# Editing a minibinder against a Luteococcus HPr domain

The surface this binder covers, on an HPr domain-containing protein from Luteococcus, is a face of β-strands with an adjoining loop and the start of a helix. It mixes hydrophobic side chains with polar and charged ones. The binder has 64 residues, arranged as two helices joined by a loop.

Target sequence: MRQQTVTVTIPGGIHARIAAELAAVVAAHTSSVFLMAGRMTSLARSWEVLGLGVSQGEQVTVIADGRDEEQALAAVVALLGH

Starting binder: SEEEEERRERRRILFGLISLLLRHRRAAAAGEVDEDNRMTSSDQETLHRRILSFLAEEEREAAQ

The predicted pose of the binder on its target:
């Protein structure tokens, strides 16, 4: 398992277009990927990520676990910011 | 200390994963799971494995 906390740099935060991009990125990997913000955790490929309530400048912890966890983590981190 | 911060972060992550698992199990029992949010067998296996690893680590630390 690998995890990294990132600040979301996306204008408007995690919105519907970003949720769709997250699902596509996760689908390209075999690892399970989770997003955690505040007290809520979501599957990264799920529309539930919109319920995390993450705005630009807020932090999200990305958690990836599987054979390609480092690649999956890097792809999601790059999508969200640094 | 760095060890305490790492332990605290590990617990935060694992409680988040447990909470996600429980939320999805409750939704499934109520028949409220849609296909786009369904937890796959791989996702469930990952959550179970991490929960068990957390419990083993807690037991090891308590024995010290």
């Amino acid at each position: 398992m690998r995890q990294q906390t990132v600040t979301v740099t996306i204008p408007g935060g995690i919105h519907a277009r970003i949720a769709a991009e997250l699902a596509a990125v996760v689908a390209a990997h075999t690892s399970s990927v989770f997003l955690m913000a505040g007290r809520m955790t979501s599957l990264a490929r799920s529309w539930e990520v919109l319920g995390l309530g993450v705005s630009q400048g807020e932090q999200v912890t990305v958690i990836a676990d599987g054979r390609d966890e480092e690649q999956a983590l890097a792809a999601v981190v790059a999508l969200l910011g640094h | 200390s760095e060890e305490e911060e790492e332990r605290r972060e590990r617990r935060r992550i694992l409680f988040g994963l447990i909470s996600l698992l429980l939320r999805h199990r409750r939704a499934a029992a109520a028949g409220e799971v849609d296909e786009d949010n369904r937890m796959t067998s791989s996702d469930q296996e990952t959550l179970h494995r991490r929960i068990l690893s957390f419990l083993a680590e807690e037991e090891r630390e308590a024995a010290q």

At the start, binder L17 and L20 in helix 1 and L47 in helix 2 gather around target F34. Binder N37 and R38, in the loop, hydrogen-bond to target S46 and R45, respectively. Salt bridges join binder R23 to target E48, binder D43 to target R45, and binder R49 and R50 to target D65.

All structures and binding changes here come from a model's assessment of each variant's interface, not from measurement. Each step begins from the best design so far and is compared with it.

## Step 1: G16Y

G16Y reduces predicted binding and is dropped. Binder G16, in helix 1, hydrogen-bonds through its backbone to target T41, whereas the tyrosine variant cannot be placed reliably. Glycine probably lets the helix approach more closely than a bulky ring allows.

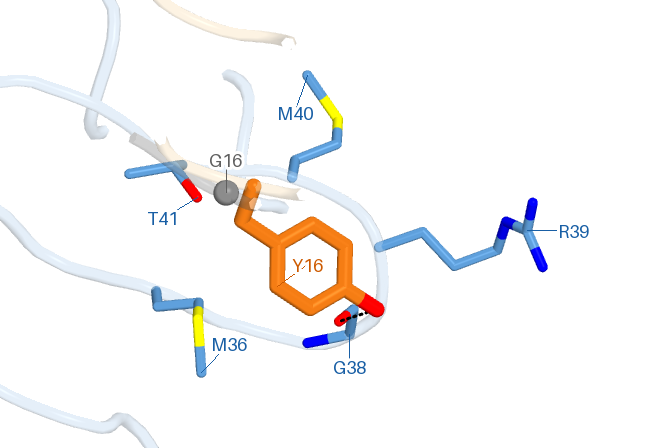
G16Y, with the old residue in gray, the new in orange, and target M36, G38, R39, M40 and T41 in blue. Each close-up shows one of several predicted models, with close polar atoms joined by dashes; the discussion ignores those that don't recur across predictions.

## Step 2: L17I + R50N

L17I + R50N underperforms in silico, and neither edit is kept. Binder L17 rests on target F34, while binder R50 lies against target M1 and pairs with D65. The variant has no dependable bound structure. A β-branched isoleucine may fit poorly, or asparagine may be too short, but the effects cannot be separated.

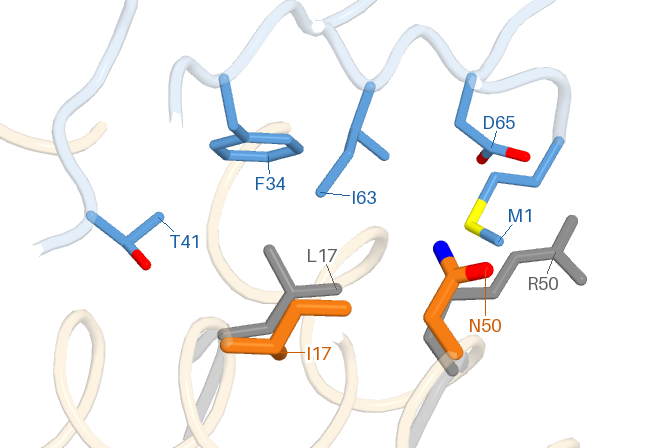
L17I + R50N beside target M1, F34, T41, I63 and D65.

## Step 3: L47R

With L47R, computed binding goes down, so leucine stays. Binder L47 sits against target F34, and with arginine there the model is unsure how the chains meet. Burying a charge in this hydrophobic cluster is a plausible cost.

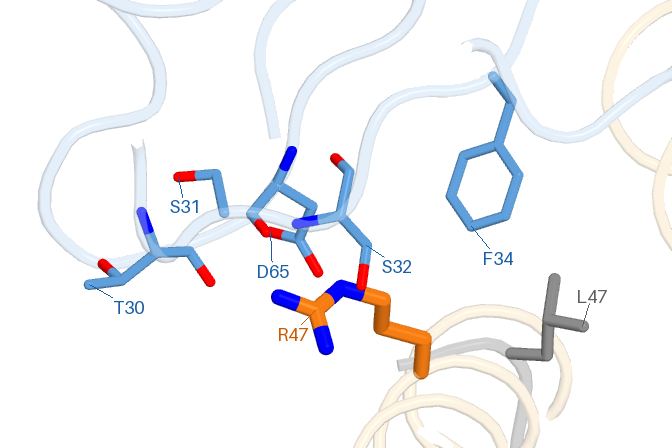
L47R laid onto the earlier design's pose, near target S32, F34 and D65.

## Step 4: R12T + R23A + R50P

R12T + R23A + R50P is predicted to bind worse and is discarded. Binder R12 contacts target M36 and T61, binder R23 holds target T41 and E48, and binder R50 meets target M1 and D65. No trustworthy pose remains after the edits. Shorter side chains could be responsible, as could proline disrupting helix 2.

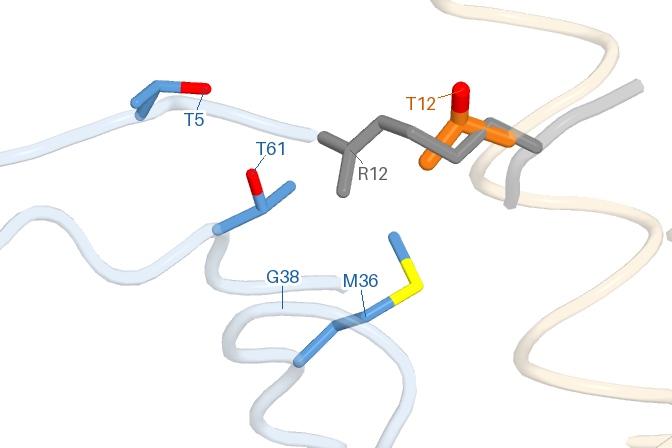
R12T with target T5, M36, G38 and T61.

## Step 5: E9H

E9H leaves predicted binding essentially unchanged and is not adopted. Binder E9, in helix 1, only grazes target T5 and T61, while histidine hydrogen-bonds to target Q3. Binder F54 also settles against target M1, but binder R12 loses its hydrogen bond to target T61. The gains and the loss may cancel.

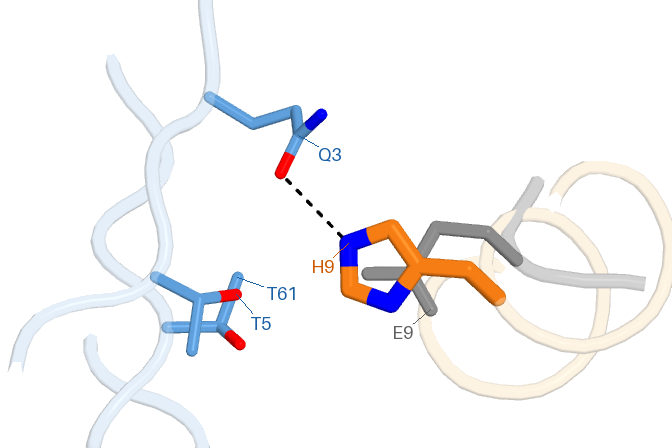
E9H near target Q3, T5 and T61.

## Step 6: E9Q

E9Q improves predicted binding and is carried forward. Like histidine, glutamine replaces glutamate's glancing contacts with a hydrogen bond to target Q3, and binder F54 again meets target M1. This time binder R12 keeps its bond to target T61. A flexible, neutral amide that both donates and accepts hydrogen bonds seems to suit this polar patch.

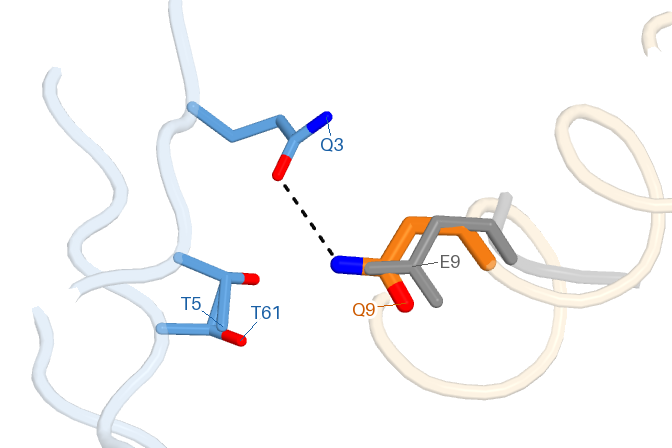
E9Q near target Q3, T5 and T61.

## Step 7: R50L

R50L outperforms the best design so far in silico and is kept. In helix 2, leucine preserves arginine's packing against target M1 and D65 but gives up the salt bridge to D65. Compact nonpolar packing may be worth more here than the charge pair, whose attraction is partly offset by the cost of shedding water.

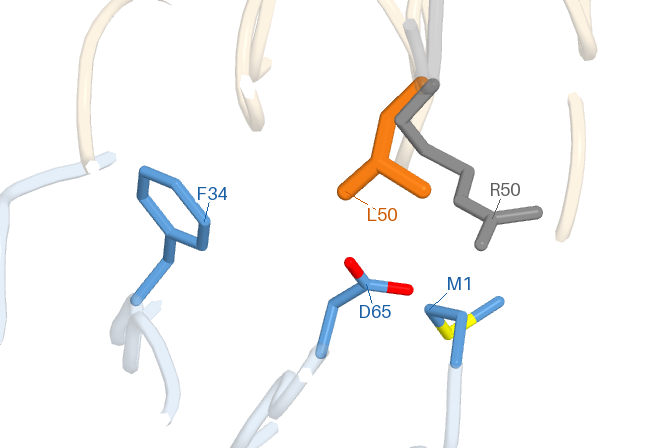
R50L beside target M1, F34 and D65.

## Step 8: R23Q + N37W + F54R

Computed binding falls sharply with R23Q + N37W + F54R, and all are dropped. Binder Q23 loses arginine's salt bridge to target E48 and its hydrogen bond to the target T41 backbone. Binder W37 bonds to target E48 instead of S46 and the W47 backbone, and binder R54 scarcely reaches target M1, where phenylalanine rested. With both helices and the loop affected, no single edit can be blamed.

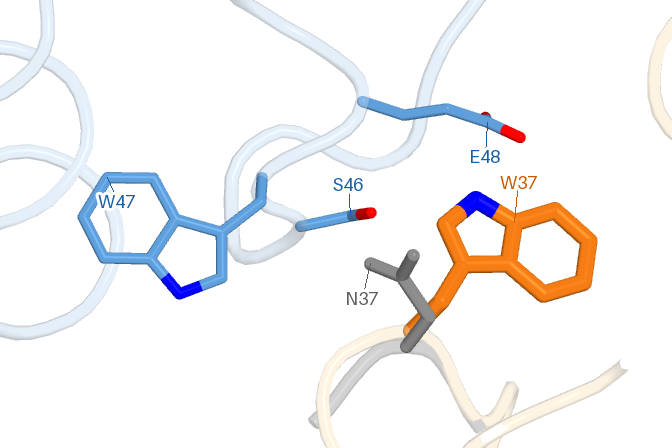
N37W with target S46, W47 and E48.

## Step 9: D34P + N37Q

D34P + N37Q is about as likely to bind, by the model, and is not retained. Binder loop position 34 has no lasting target contact with either residue. Binder Q37 keeps asparagine's hydrogen bonds to target S46 and the W47 backbone, while its packing shifts from target E48 to W47. Either amide appears able to serve.

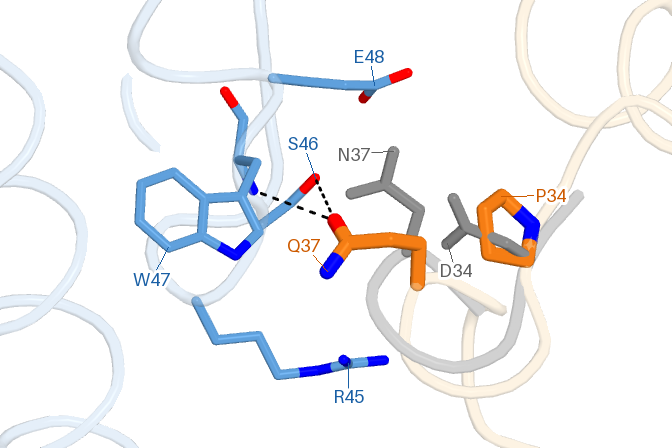
D34P + N37Q near target R45, S46, W47 and E48.

## Step 10: R12M + M39Y + R49M

Predicted binding is reduced by R12M + M39Y + R49M, which is set aside. Binder M12 only brushes target M36, where arginine packed, and binder M49 loses the salt bridge to target D65. Binder Y39 lies on target L43 as methionine did, and binder R38 gains packing against target R45. The losses presumably outweigh that gain.

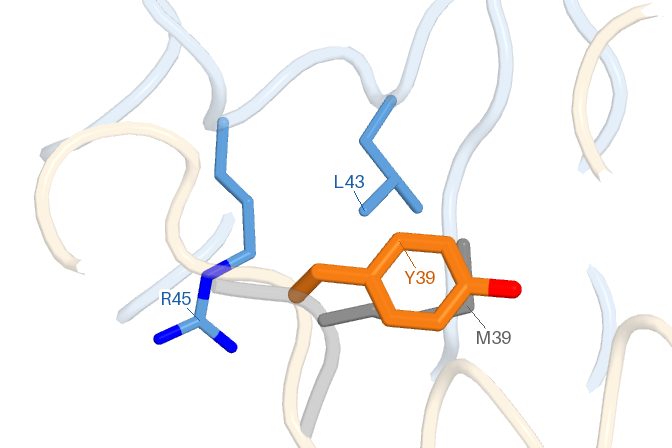
M39Y beside target L43 and R45.

## Step 11: D43E + L52R

D43E + L52R is predicted to bind better, and both helix 2 edits go forward. Binder E43 keeps aspartate's salt bridge to target R45 and its contact with target L43. Binder positions 43 and 46 lose their hydrogen bonds to target S32, while the binder D36 backbone gains one to target R45. Binder position 52 makes no steady contact before or after. Glutamate's extra reach may help the loop settle, though neither edit is tested alone.

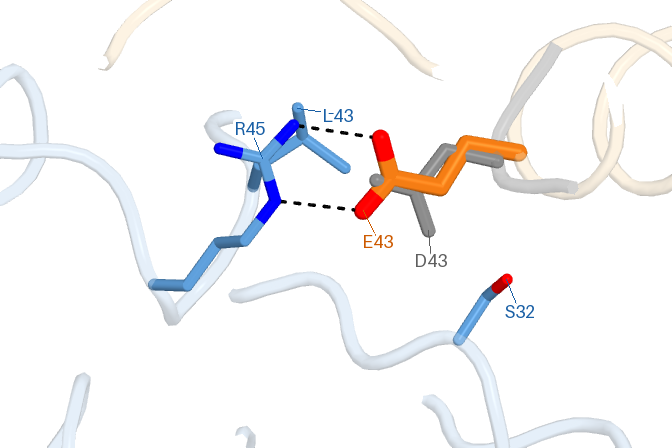
D43E with target S32, L43 and R45.

## Step 12: S42L + E43M + L50Y

S42L + E43M + L50Y underperforms badly in silico and is rejected. Beforehand, binder S42 skims target S32, binder E43 pairs with target R45, and binder L50 touches target M1 and D65. The variant's placement is too uncertain to read. Methionine cannot form the salt bridge, and the larger residues at binder positions 42 and 50 might add crowding.

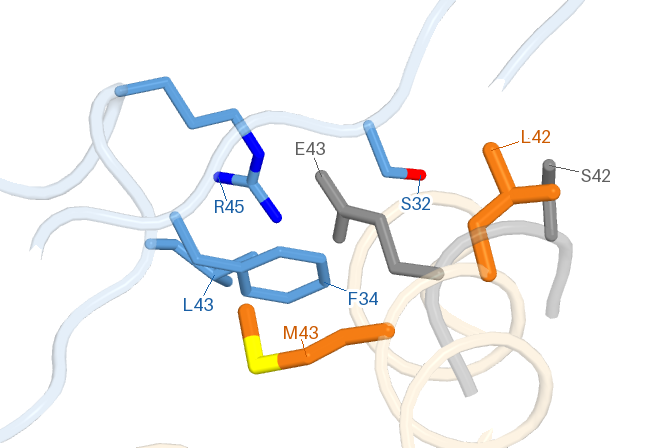
S42L + E43M laid onto the earlier design's pose, with target S32, F34, L43 and R45.

## Step 13: I13Y

Computed binding holds roughly level with I13Y, so isoleucine stays. Binder I13, in helix 1, nestles against target Q3, M36 and I63; tyrosine retains only M36 of these and hydrogen-bonds to target T61. Binder R12 shifts from target M36 to G38 and R39, and binder F15 also meets target R39. Binder Q9, which by now bonds to target T5 and T61, loses those bonds. The result looks like an even exchange.

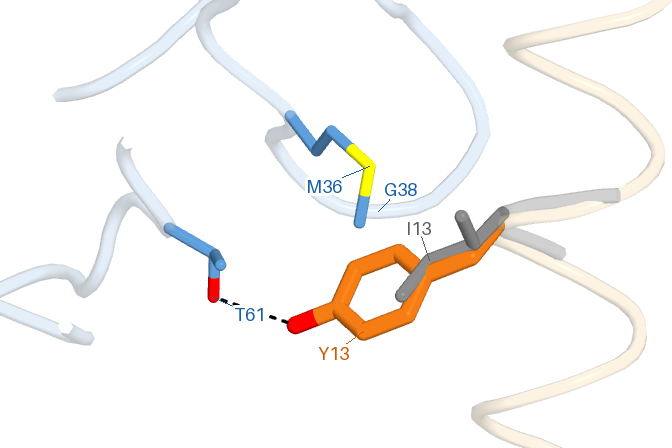
I13Y near target M36, G38 and T61, with the old binder laid onto the new pose.

## Step 14: E43L

E43L makes the design far less likely to bind, by the model, and is dropped. The new leucine touches target F34 and L43, but the salt bridge to target R45 disappears. So do the backbone bonds from binder D36 and R38 to that arginine, and the bond from binder N37 to target E48. This suggests that glutamate holds target R45 where the binder loop can grip it.

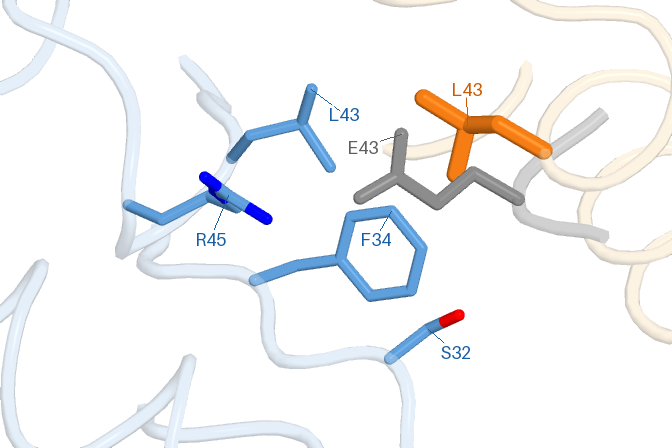
E43L beside target S32, F34, L43 and R45.

## Step 15: L50R

L50R greatly reduces predicted binding, so leucine remains. Arginine still lies against target M1 and D65 and restores the salt bridge, and binder R12 regains its bond to target T61. However, binder Q9 loses its bonds to target T5 and T61, and binder I13 leaves target M36. Leucine is favored, as in step 7, perhaps because this position also influences how helix 1 sits.

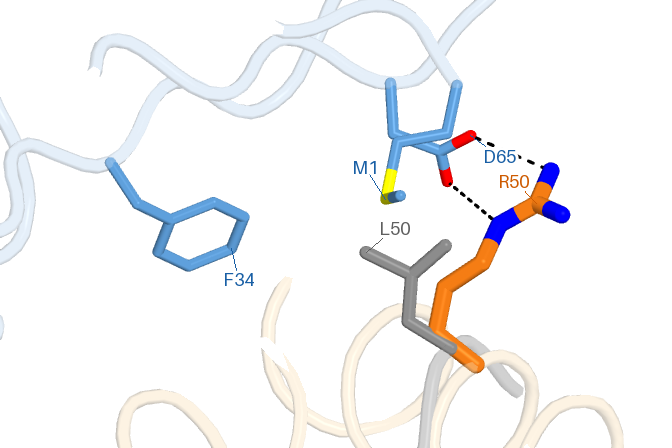
L50R with target M1, F34 and D65.

## Step 16: S19R + D36N + E59A

Computed binding goes up with S19R + D36N + E59A, and all are kept. Unlike serine, binder R19 reaches from helix 1 to target R39, packing against it and bonding to its backbone despite their like charges. Binder N36 keeps the backbone bond to target R45, adds bonds to target S46 and the W47 backbone, and leans on W47. Binder position 59, in helix 2, stays clear of the target.

Elsewhere, binder R23 gains contact with target M40, while binder R12 and I13 lose their packing on target M36 and binder M39 leaves target L43. The new hydrogen bonds plausibly explain the gain, but credit belongs to the group.

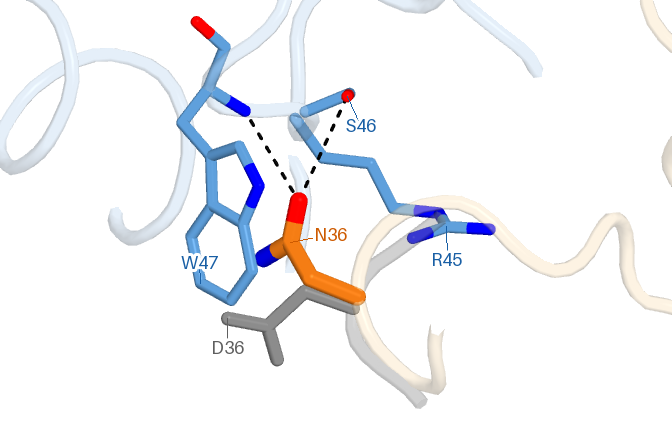
D36N near target R45, S46 and W47.

## Step 17: L17Y + N36L

L17Y + N36L is predicted to bind much worse and is discarded. Binder Y17 contacts target I63 instead of F34, and binder L36, lacking an amide side chain, keeps only its backbone bond to target R45. Binder Q9 loses its bonds to target Q3 and T5, binder I13 moves from target Q3 to M36, and binder M39 returns to target L43. A displaced helix and a looser loop could both contribute.

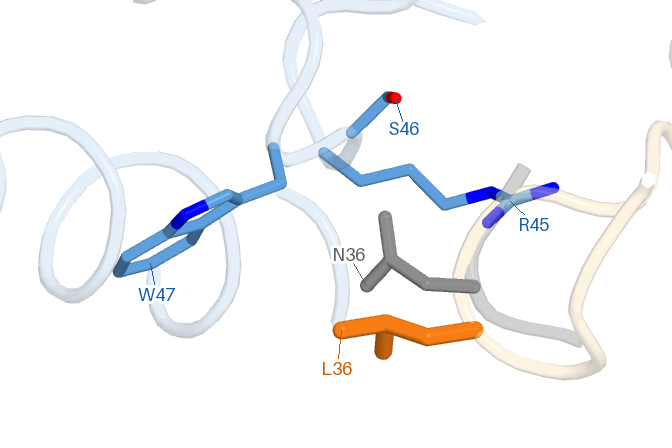
N36L near target R45, S46 and W47.

## Step 18: R12P

R12P lowers computed binding and is not kept. Either residue makes only marginal contact with target M36, yet binder Q9 loses its hydrogen bonds to target Q3 and T5. Proline lacks the backbone NH that a helix relies on, so it probably distorts the nearby turn of helix 1.

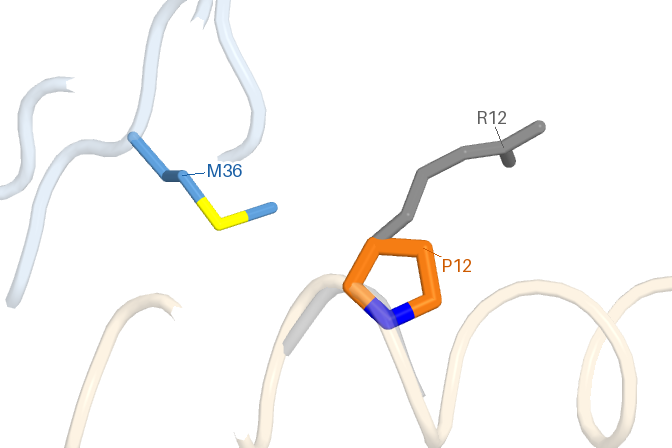
R12P beside target M36.

## Step 19: R19N + R38A + E43L

R19N + R38A + E43L underperforms by a wide margin in silico and is dropped. Binder N19 hardly reaches target R39, binder A38 loses the backbone bond to target R45, and leucine at binder position 43 cannot pair with that arginine. Binder N36 also loses its bonds to target R45, S46 and W47. Step 14 suggests that E43L could suffice, though the other edits may contribute.

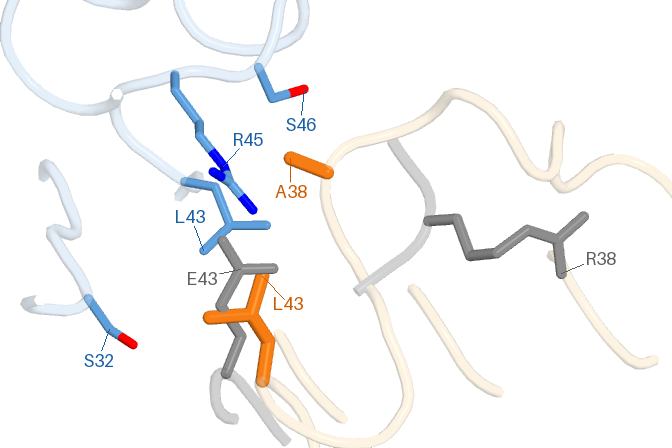
R38A + E43L with target S32, L43, R45 and S46.

## The final design

The best design overall comes from step 16. It carries E9Q + S19R + D36N + D43E + R50L + L52R + E59A and is predicted to bind far better than the start, with a confidently modelled interface.

Final binder: SEEEEERRQRRRILFGLIRLLLRHRRAAAAGEVDENNRMTSSEQETLHRLIRSFLAEEAREAAQ

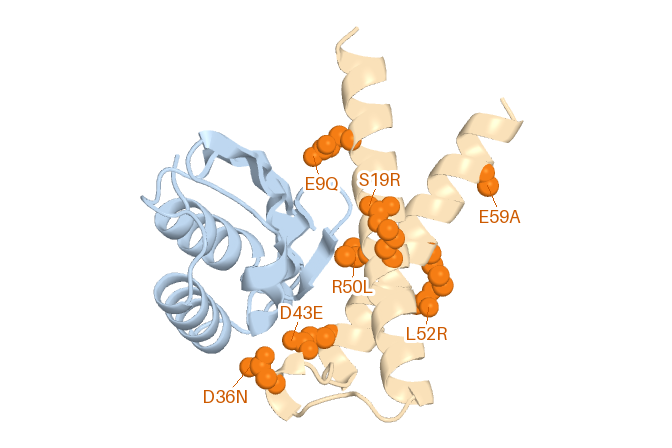
The whole final complex, with the target pale blue, the binder pale orange, and side chains that differ from the start as orange spheres.

## What this target wants from a binder

The predictions favor a hydrophobic center, with binder L17, L20 and L47 around target F34 and a small G16 close to target T41. Beside it, binder L50 and F54 cover target M1, and leucine is preferred to arginine at binder position 50 despite the lost salt bridge.

Around that center, they favor well-placed polar groups. Single edits support binder Q9 facing target Q3 and T5, and an acidic binder E43 facing target R45. Evidence from combined edits, which is less direct, supports amides at binder positions 36 and 37 along target S46 to E48, and arginines at binder positions 19, 23 and 49, reaching the target R39 backbone, E48 and D65, respectively.

On the binder, the predictions argue against bulk at position 16, arginine at 47 or 50, proline at 12, and trading the charge at 43 for hydrophobic packing.